# A minibinder along a strand edge of a Methylobacterium Hsp90 activator homologue

The starting design was an 82-residue minibinder that lay along an exposed strand of its target, a Methylobacterium protein containing an Activator of Hsp90 ATPase homologue 1/2-like C-terminal domain. Every structure and binding effect described here was computed, not measured.

Target sequence, possibly one domain of the protein: MIQIVPVVVLKHVVRAPHPDVFRAWTDPLLIMRWLAPGASVMELAETDLRVGGAFLLRRRDPDGASHSVTGHYEEIRRGHSLHQTWTYEGPNPLLRIGETLIHVDLLSVGDRATEITLTHRRIVSADVRNAYREDWRSCFSKLQAALA

Starting design: MSDDDRSRRPRVMIAQTLELPSGVRARLAVALTEHIETGSRRFKVDVKLEDPAGTLTDADRDVIARHAREAKAALIDRARRM

The two are predicted to dock like this:
């Protein structure tokens, strides 16, 4: 039996070669610069970049609320793609839905740009999918500056 | 752990696993801490080998030092916006 699985798909083009974009997703120094939505500030980024390796990201809102994402890497093609689990822990009950899965795929566009395809799976609720879509769009708005 | 260390809290931190030139894997953690009363800031740098029987070469230590310097610079910049 084939089922249609609810998914968020976002595409974003950034002016950087794909190895640099891959580093932005995997190097905690770069993650700190962009991987927090809105006015939230990443204050902790821990990575173990290998299949089965864990990661932990913690961000703080201006009002002091703290949000964490944990997970592990399931597939790594350096410079090209990254699959990882993604579990939110924090005060927003909408996002506390358990383990989700993200896929990041990088495709060169010309010689100086990369198209990112972000696929976020295991999100049954449309309200949760919309919340993640807006958060990802907000993070992506910071990415070009983080790569400078 | 000194009494001064207990009066400090981390403001920002990173940690990552490094694959060093010798093949050794090490966990580098860098935090910018702040004294709760005076506001004075201090770095804490921890390095932990994945294999406790492993040893670091001079090239390995140079790589760790470079990453720690880069992390310190990035954490100072991050803390200004907090």
């Amino acid at each position: 039996m084939i089922q249609i699985v609810p998914v968020v798909v976002l595409k974003h083009v950034v002016r950087a070669p794909h190895p640099d974009v891959f580093r932005a997703w995997t190097d905690p120094l770069l993650i700190m610069r962009w991987l927090a939505p809105g006015a939230s500030v990443m204050e902790l980024a821990e990575t173990d970049l290998r299949v089965g390796g864990a990661f932990l990201l913690r961000r703080r809102d201006p009002d002091g609320a703290s949000h964490s994402v944990t997970g592990h890497y399931e597939e790594i093609r350096r410079g090209h793609s990254l699959h990882q689990t993604w579990t939110y822990e924090g005060p927003n009950p909408l996002l506390r839905i358990g383990e989700t899965l993200i896929h990041v795929d990088l495709l060169s566009v010309g010689d100086r740009a990369t198209e990112i395809t972000l696929t976020h799976r295991r999100i049954v609720s449309a309200d949760v999918r919309n919340a993640y879509r807006e958060d990802w769009r907000s993070c992506f708005s910071k990415l070009q500056a983080a790569l400078a | 752990m000194s009494d001064d260390d207990r009066s400090r809290r981390p403001r920002v931190m990173i940690a990552q696993t490094l694959e060093l030139p010798s093949g050794v894997r090490a966990r580098l953690a860098v935090a910018l801490t702040e004294h709760i009363e005076t506001g004075s800031r201090r770095f804490k740098v921890d390095v932990k080998l994945e294999d406790p029987a492993g040893t670091l070469t001079d090239a390995d230590r140079d790589v760790i030092a470079r990453h720690a310097r880069e992390a310190k610079a990035a954490l100072i910049d991050r803390a200004r916006r907090m």

The binder's first strand paired with the target strand through backbone hydrogen bonds, from binder M13, A15 and T17 to target E43, A45 and T47. Toward one end, binder V12, I14 and R78 covered a mostly hydrophobic patch made of target P28, L29, M32 and V41. Toward the other, binder R25, R27 and E50 faced the charged target residues E46, D48 and R50.

Each design below was made from the best one so far, the incumbent, and compared with it. Substitutions were carried forward only when a design replaced the incumbent.

## The paired strand and its charged neighbours

The V12→A design was predicted to come out far behind the incumbent. On the binder's first strand, valine had rested against target M32 and E43, whereas alanine met target D48 in a different pose. The valine's extra bulk may have helped seat the binder in this particular background.

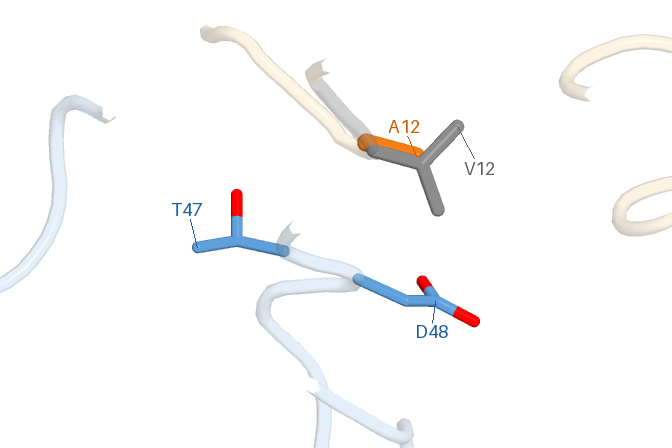
V12→A with the old binder laid onto the new pose, showing the old side chain in gray, the new one in orange, and target T47 and D48 in blue. Here and below, any dashes link polar atoms that lie close in one sampled model; the text counts only contacts that most of the models share.

The next change was R25→Q, and its predicted effect was a looser hold on the target. This second-strand arginine had sat near the like charge of target R50, which glutamine only grazed. Removing a repulsion might seem helpful, but binder T17 lost its backbone bond to target T47, and binder R27 its salt bridge to target E46. Those losses probably outweighed any relief.

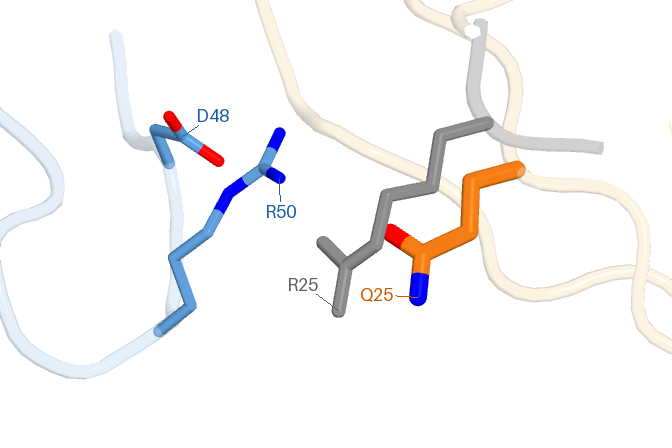
R25→Q beside target D48 and R50.

Modelling suggested that, upon V12→K, the binder lost much of its affinity. The pose changed again, with lysine against target D48 instead of M32 and E43. A long, charged side chain was presumably a poor partner for the methionine.

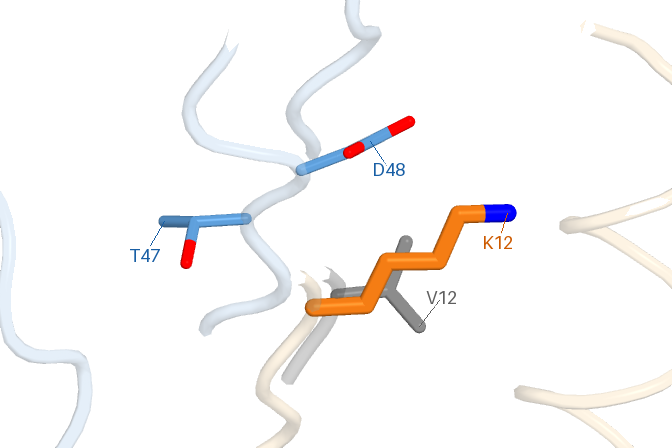
V12→K near target T47 and D48, with the old binder laid onto the new pose.

In terms of predicted binding, E50→R was a large step backward. The glutamate, in a binder loop, had formed a salt bridge with target R50 while lying near target D48. With arginine, the binder could not be placed reliably. Repulsion between the arginines may have contributed, although one substitution could not show that charge alone was responsible.

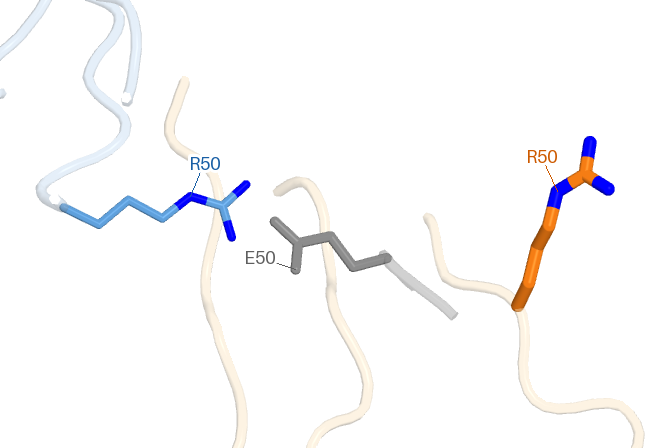
E50→R near target R50, with the variant laid onto the earlier pose.

If tested, A15→S/R27→E would be expected to fall far behind the incumbent. Binder A15 had paired with the backbone of target A45 and T47 and touched E46, the salt-bridge partner of binder R27. No dependable pose emerged. An acid facing target E46 was a likely problem, but the serine's share could not be separated.

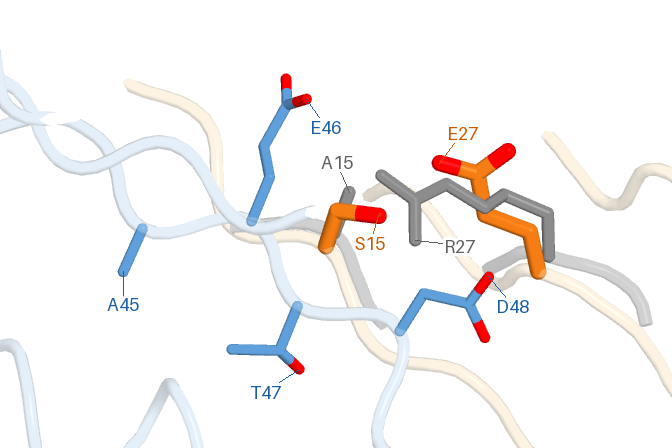
A15→S/R27→E near target A45, E46, T47 and D48, with the variant laid onto the earlier pose.

With V12→Y/R27→L, the modelled hold on the target was looser. Tyrosine lay against target D48 instead of M32 and E43, while leucine met target L29 and M32 in place of the arginine's bridge to E46. The leucine had found hydrophobic company, but in a different pose that apparently did not repay the lost contacts.

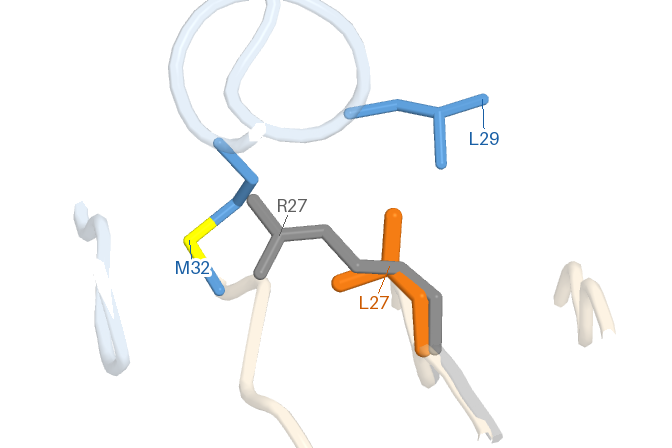
R27→L beside target L29 and M32, with the old binder laid onto the new pose.

Upon M13→P, the calculations indicated a large loss of affinity. Binder M13 had touched target L44 and made backbone hydrogen bonds with E43 and A45, whereas the variant had no convincing placement. Proline lacks an amide hydrogen and restricts the backbone, so it probably disrupted the strand pairing itself.

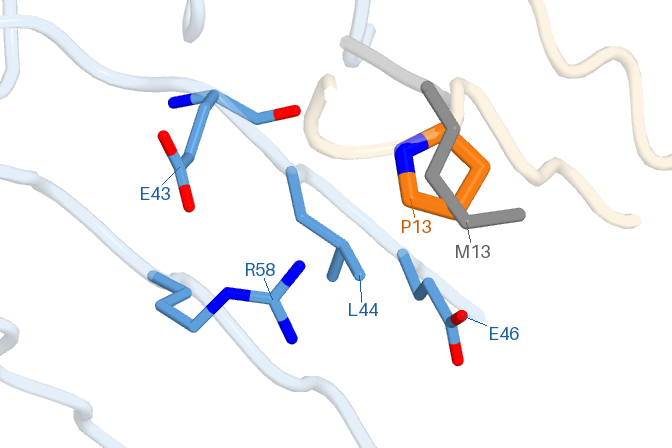
M13→P near target E43, L44, E46 and R58, with the variant laid onto the earlier pose.

## The second helix and the first strand

For predicted binding, R78→L was an improvement over the incumbent. On the binder's second helix, arginine had lain against target M32 and V41, and leucine kept only the M32 contact. A nonpolar side chain probably suited this patch because it avoided the cost of partly burying a charge. This design became the incumbent.

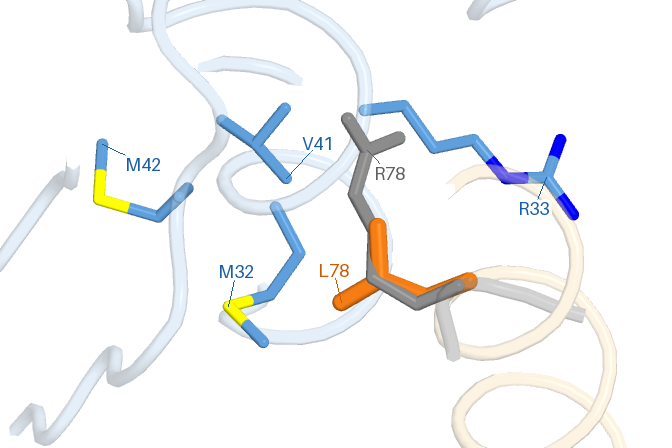
R78→L beside target M32, R33, V41 and M42.

The R11→D/A15→V design was predicted to trail the new incumbent by a wide margin. Binder R11 had only brushed target E43, and A15 had sat in the middle of the strand pairing. The binder now lay elsewhere: D11 formed salt bridges with target R129 and R133 and a backbone bond with V7, while binder V15 paired with target Q3. Plausible new contacts thus gave no assurance of a better design, and neither substitution could be blamed alone.

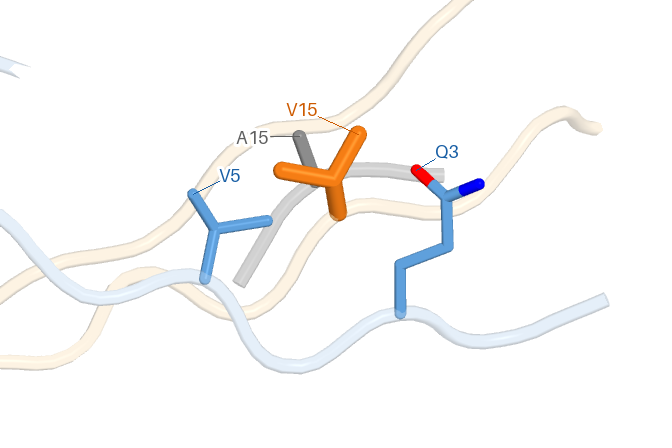
A15→V near target Q3 and V5, with the old binder laid onto the new pose.

The change V12→A/L78→V made the computed hold tighter. Both smaller side chains kept their partners, target E43 for binder position 12 and target M32 for position 78. Binder R81 gained a hydrogen bond to the backbone of target M32, while binder A74 and M82 lost their packing against target L29 and V41, respectively. Since V12→A alone had fared very badly in the starting design, its effect appeared to depend on its surroundings, perhaps on how the helix settled. Both substitutions were carried forward.

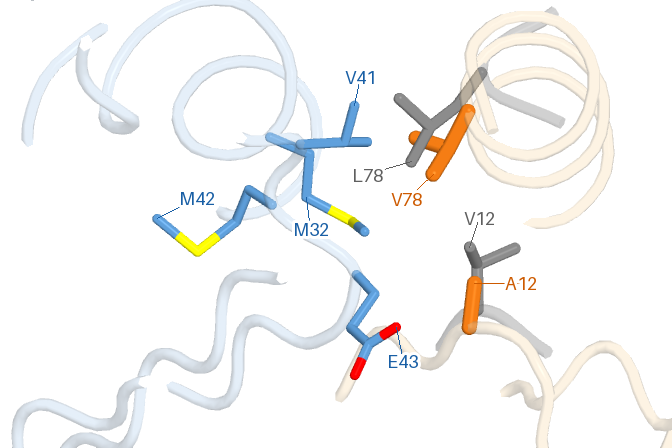
V12→A/L78→V beside target M32, V41, M42 and E43.

## The charged patch and the helix face

Modelling suggested that R27→N cost the binder much of its affinity. The second-strand arginine had bridged to target E46 and hydrogen-bonded to the backbone of T47, and without it no reliable pose was found. Asparagine can donate hydrogen bonds, but it presumably lacked the necessary reach and charge.

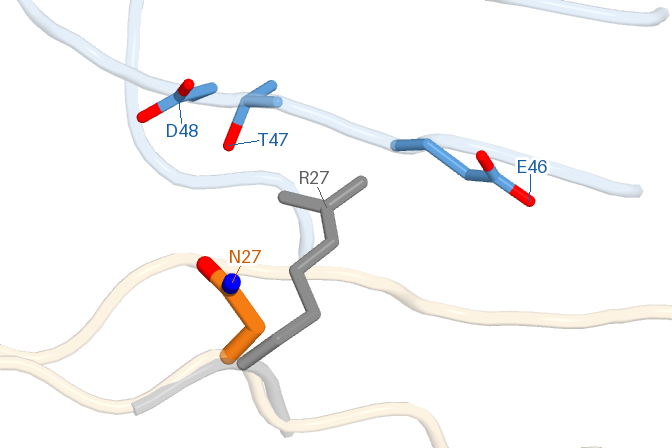
R27→N near target E46, T47 and D48, with the variant laid onto the earlier pose.

In terms of predicted binding, E70→D/R81→K was neither a gain nor a loss. On the binder's second helix, aspartate rested against target L29, which glutamate had scarcely reached. Lysine stayed against target V41 but lacked the arginine's bond to the M32 backbone. These charge-preserving substitutions either mattered little or offset each other, and the incumbent stayed.

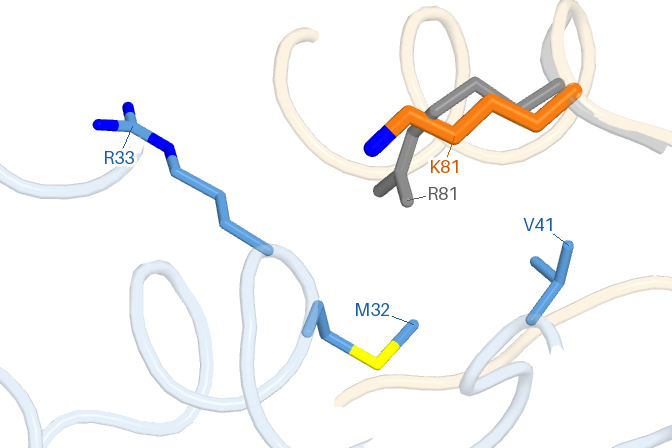
R81→K beside target M32, R33 and V41.

If tested, E50→K/R81→K would be expected to finish about level with the incumbent. Binder K50 gave up the bridge to target R50 and found no lasting partner, while K81 again kept only target V41. Hydrogen bonds from binder T17 to target D48 and from binder R27 to the target T47 backbone also disappeared. The contacts did not explain why lysine at binder position 50 was tolerated here when arginine had fared so poorly in the starting design. Neither substitution was kept.

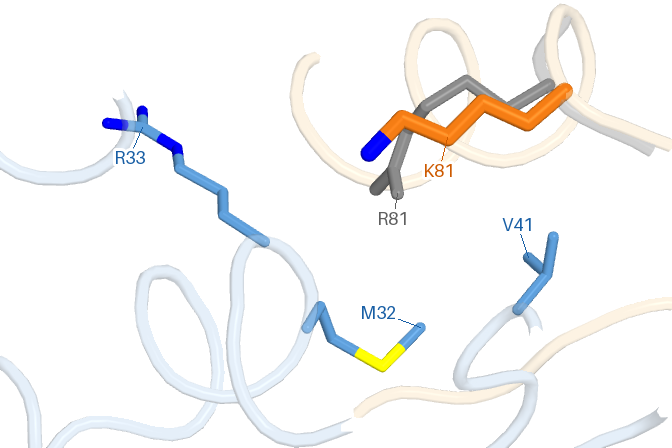
R81→K with target M32, R33 and V41 nearby.

After the change R27→T, the predicted hold was far looser. Threonine made no persistent contact to replace the arginine's links to target E46 and T47, and binder T17 lost its hydrogen bond to target D48. Once more, a short, neutral side chain seemed unable to serve here.

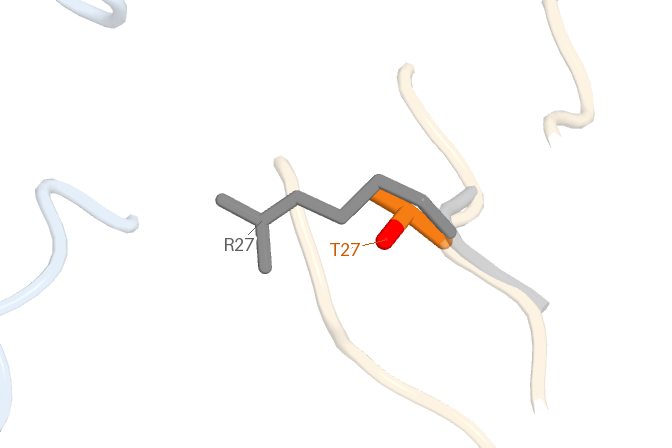
R27→T with the old binder laid onto the new pose and no target residue near enough to draw.

Upon A12→I/A74→W, the modelled affinity dropped sharply. Isoleucine touched target M32 as well as E43. On the second helix, tryptophan spread across target L29, L30 and R33, where alanine had only skimmed L29, and binder R81 lost its bond to the target M32 backbone. The added bulk may have crowded the interface despite the wider contact, though neither substitution was isolated.

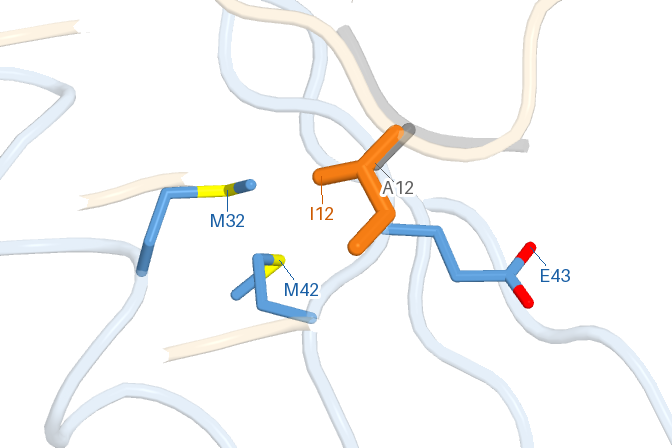
A12→I beside target M32, M42 and E43.

For computed binding, L75→F was a step backward from the incumbent. Both side chains at this helix position made only glancing contact with target M32. However, binder T17, R27 and R81 lost their hydrogen bonds to target D48, T47 and M32, respectively. The ring may have disturbed the binder's own packing while offering the target nothing new.

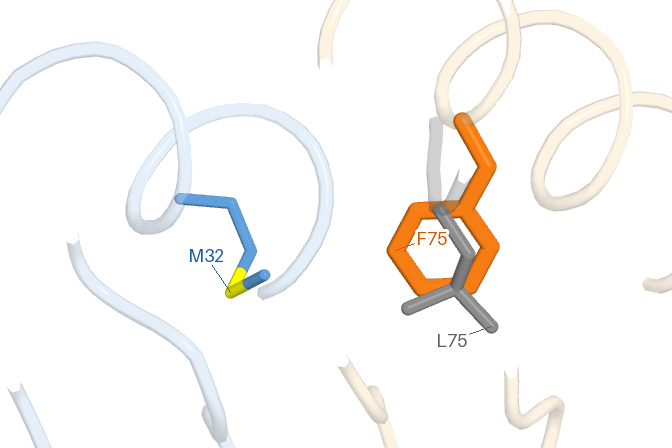
L75→F near target M32.

The R27→K design was predicted to come out roughly level with the incumbent. Lysine lay against target E46 and preserved the salt bridge, though not the bond to the T47 backbone. Binder R25 gained contact with target R50, and binder T17 lost its hydrogen bond to target D48. The incumbent stayed, but the comparison suggested that position 27 chiefly needed a positive charge able to reach target E46.

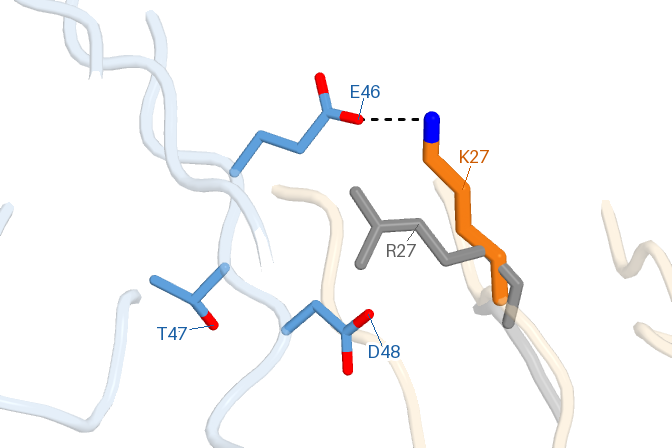
R27→K beside target E46, T47 and D48.

With R27→H/M82→F, the computed hold was much looser. Histidine had no stable target contact, the binder's terminal residue moved from target E43 to E46, and binder T17 lost its hydrogen bond to target D48. Histidine is shorter than arginine and mostly uncharged at neutral pH, so the missing bridge to target E46 was a likely cause, although the phenylalanine may have contributed.

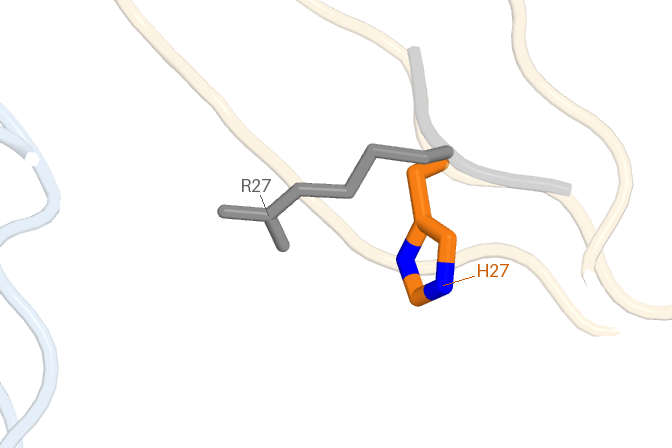
R27→H with the old binder laid onto the new pose and no target residue within drawing range.

Modelling suggested that, upon H67→F/A74→V, the binder gained affinity. On the second helix, histidine had lacked a steady partner, whereas phenylalanine settled against target L29. Valine engaged target M32, where alanine had merely grazed L29. Binder R25 gained a salt bridge to target D48 and contact with R50. Meanwhile, binder V78 left target M32, and binder T17 and R27 lost hydrogen bonds to target D48 and T47, respectively. Better coverage of the hydrophobic patch plausibly explained the gain, with the credit belonging to the pair. Both substitutions were kept.

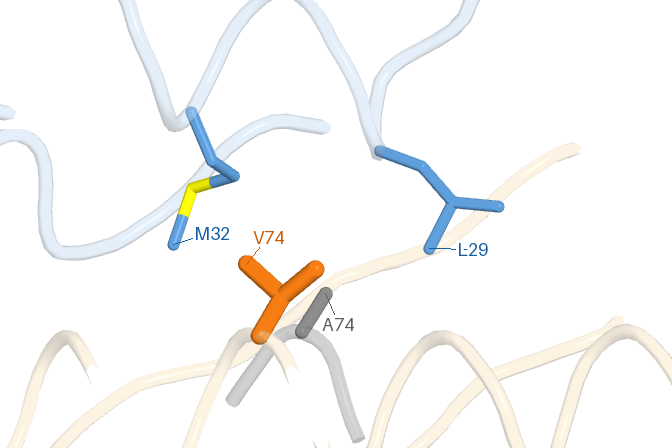
A74→V beside target L29 and M32.

## The whole interface

The best design overall carried V12→A/H67→F/A74→V/R78→V relative to the start. It was predicted to bind far better than the starting design, and its interface was modelled with confidence.

Final design: MSDDDRSRRPRAMIAQTLELPSGVRARLAVALTEHIETGSRRFKVDVKLEDPAGTLTDADRDVIARFAREAKAVLIDVARRM

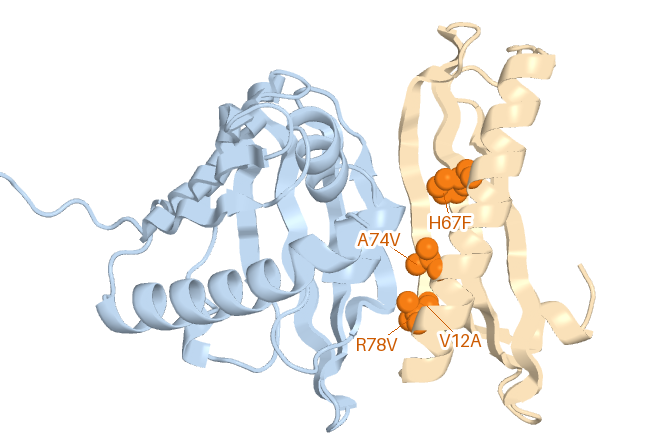
The final complex, with the target in pale blue, the binder in pale orange, and the side chains that differ from the start as orange spheres.

The predictions favored a binder whose M13, A15 and T17 paired by backbone with target E43, A45 and T47, with hydrophobic binder I14 resting on target P28, L29 and M32. They also favored a long, positive side chain at binder position 27, either arginine or lysine, facing target E46. Arginine was preferred to glutamine at binder position 25, while the salt bridge from binder E50 appeared dispensable in at least one background.

Over target L29 and M32, the predictions favored nonpolar side chains that fitted together: phenylalanine at binder position 67 and valines at 74 and 78, with alanine at 12 succeeding only alongside valine at 78. They argued against proline in the paired strand, a neutral or acidic residue at binder position 27, and arginine at 50 or 78. They also discouraged extra bulk in the form of L75→F or A12→I/A74→W, and substitutions that drew the binder away from its pose along the target strand.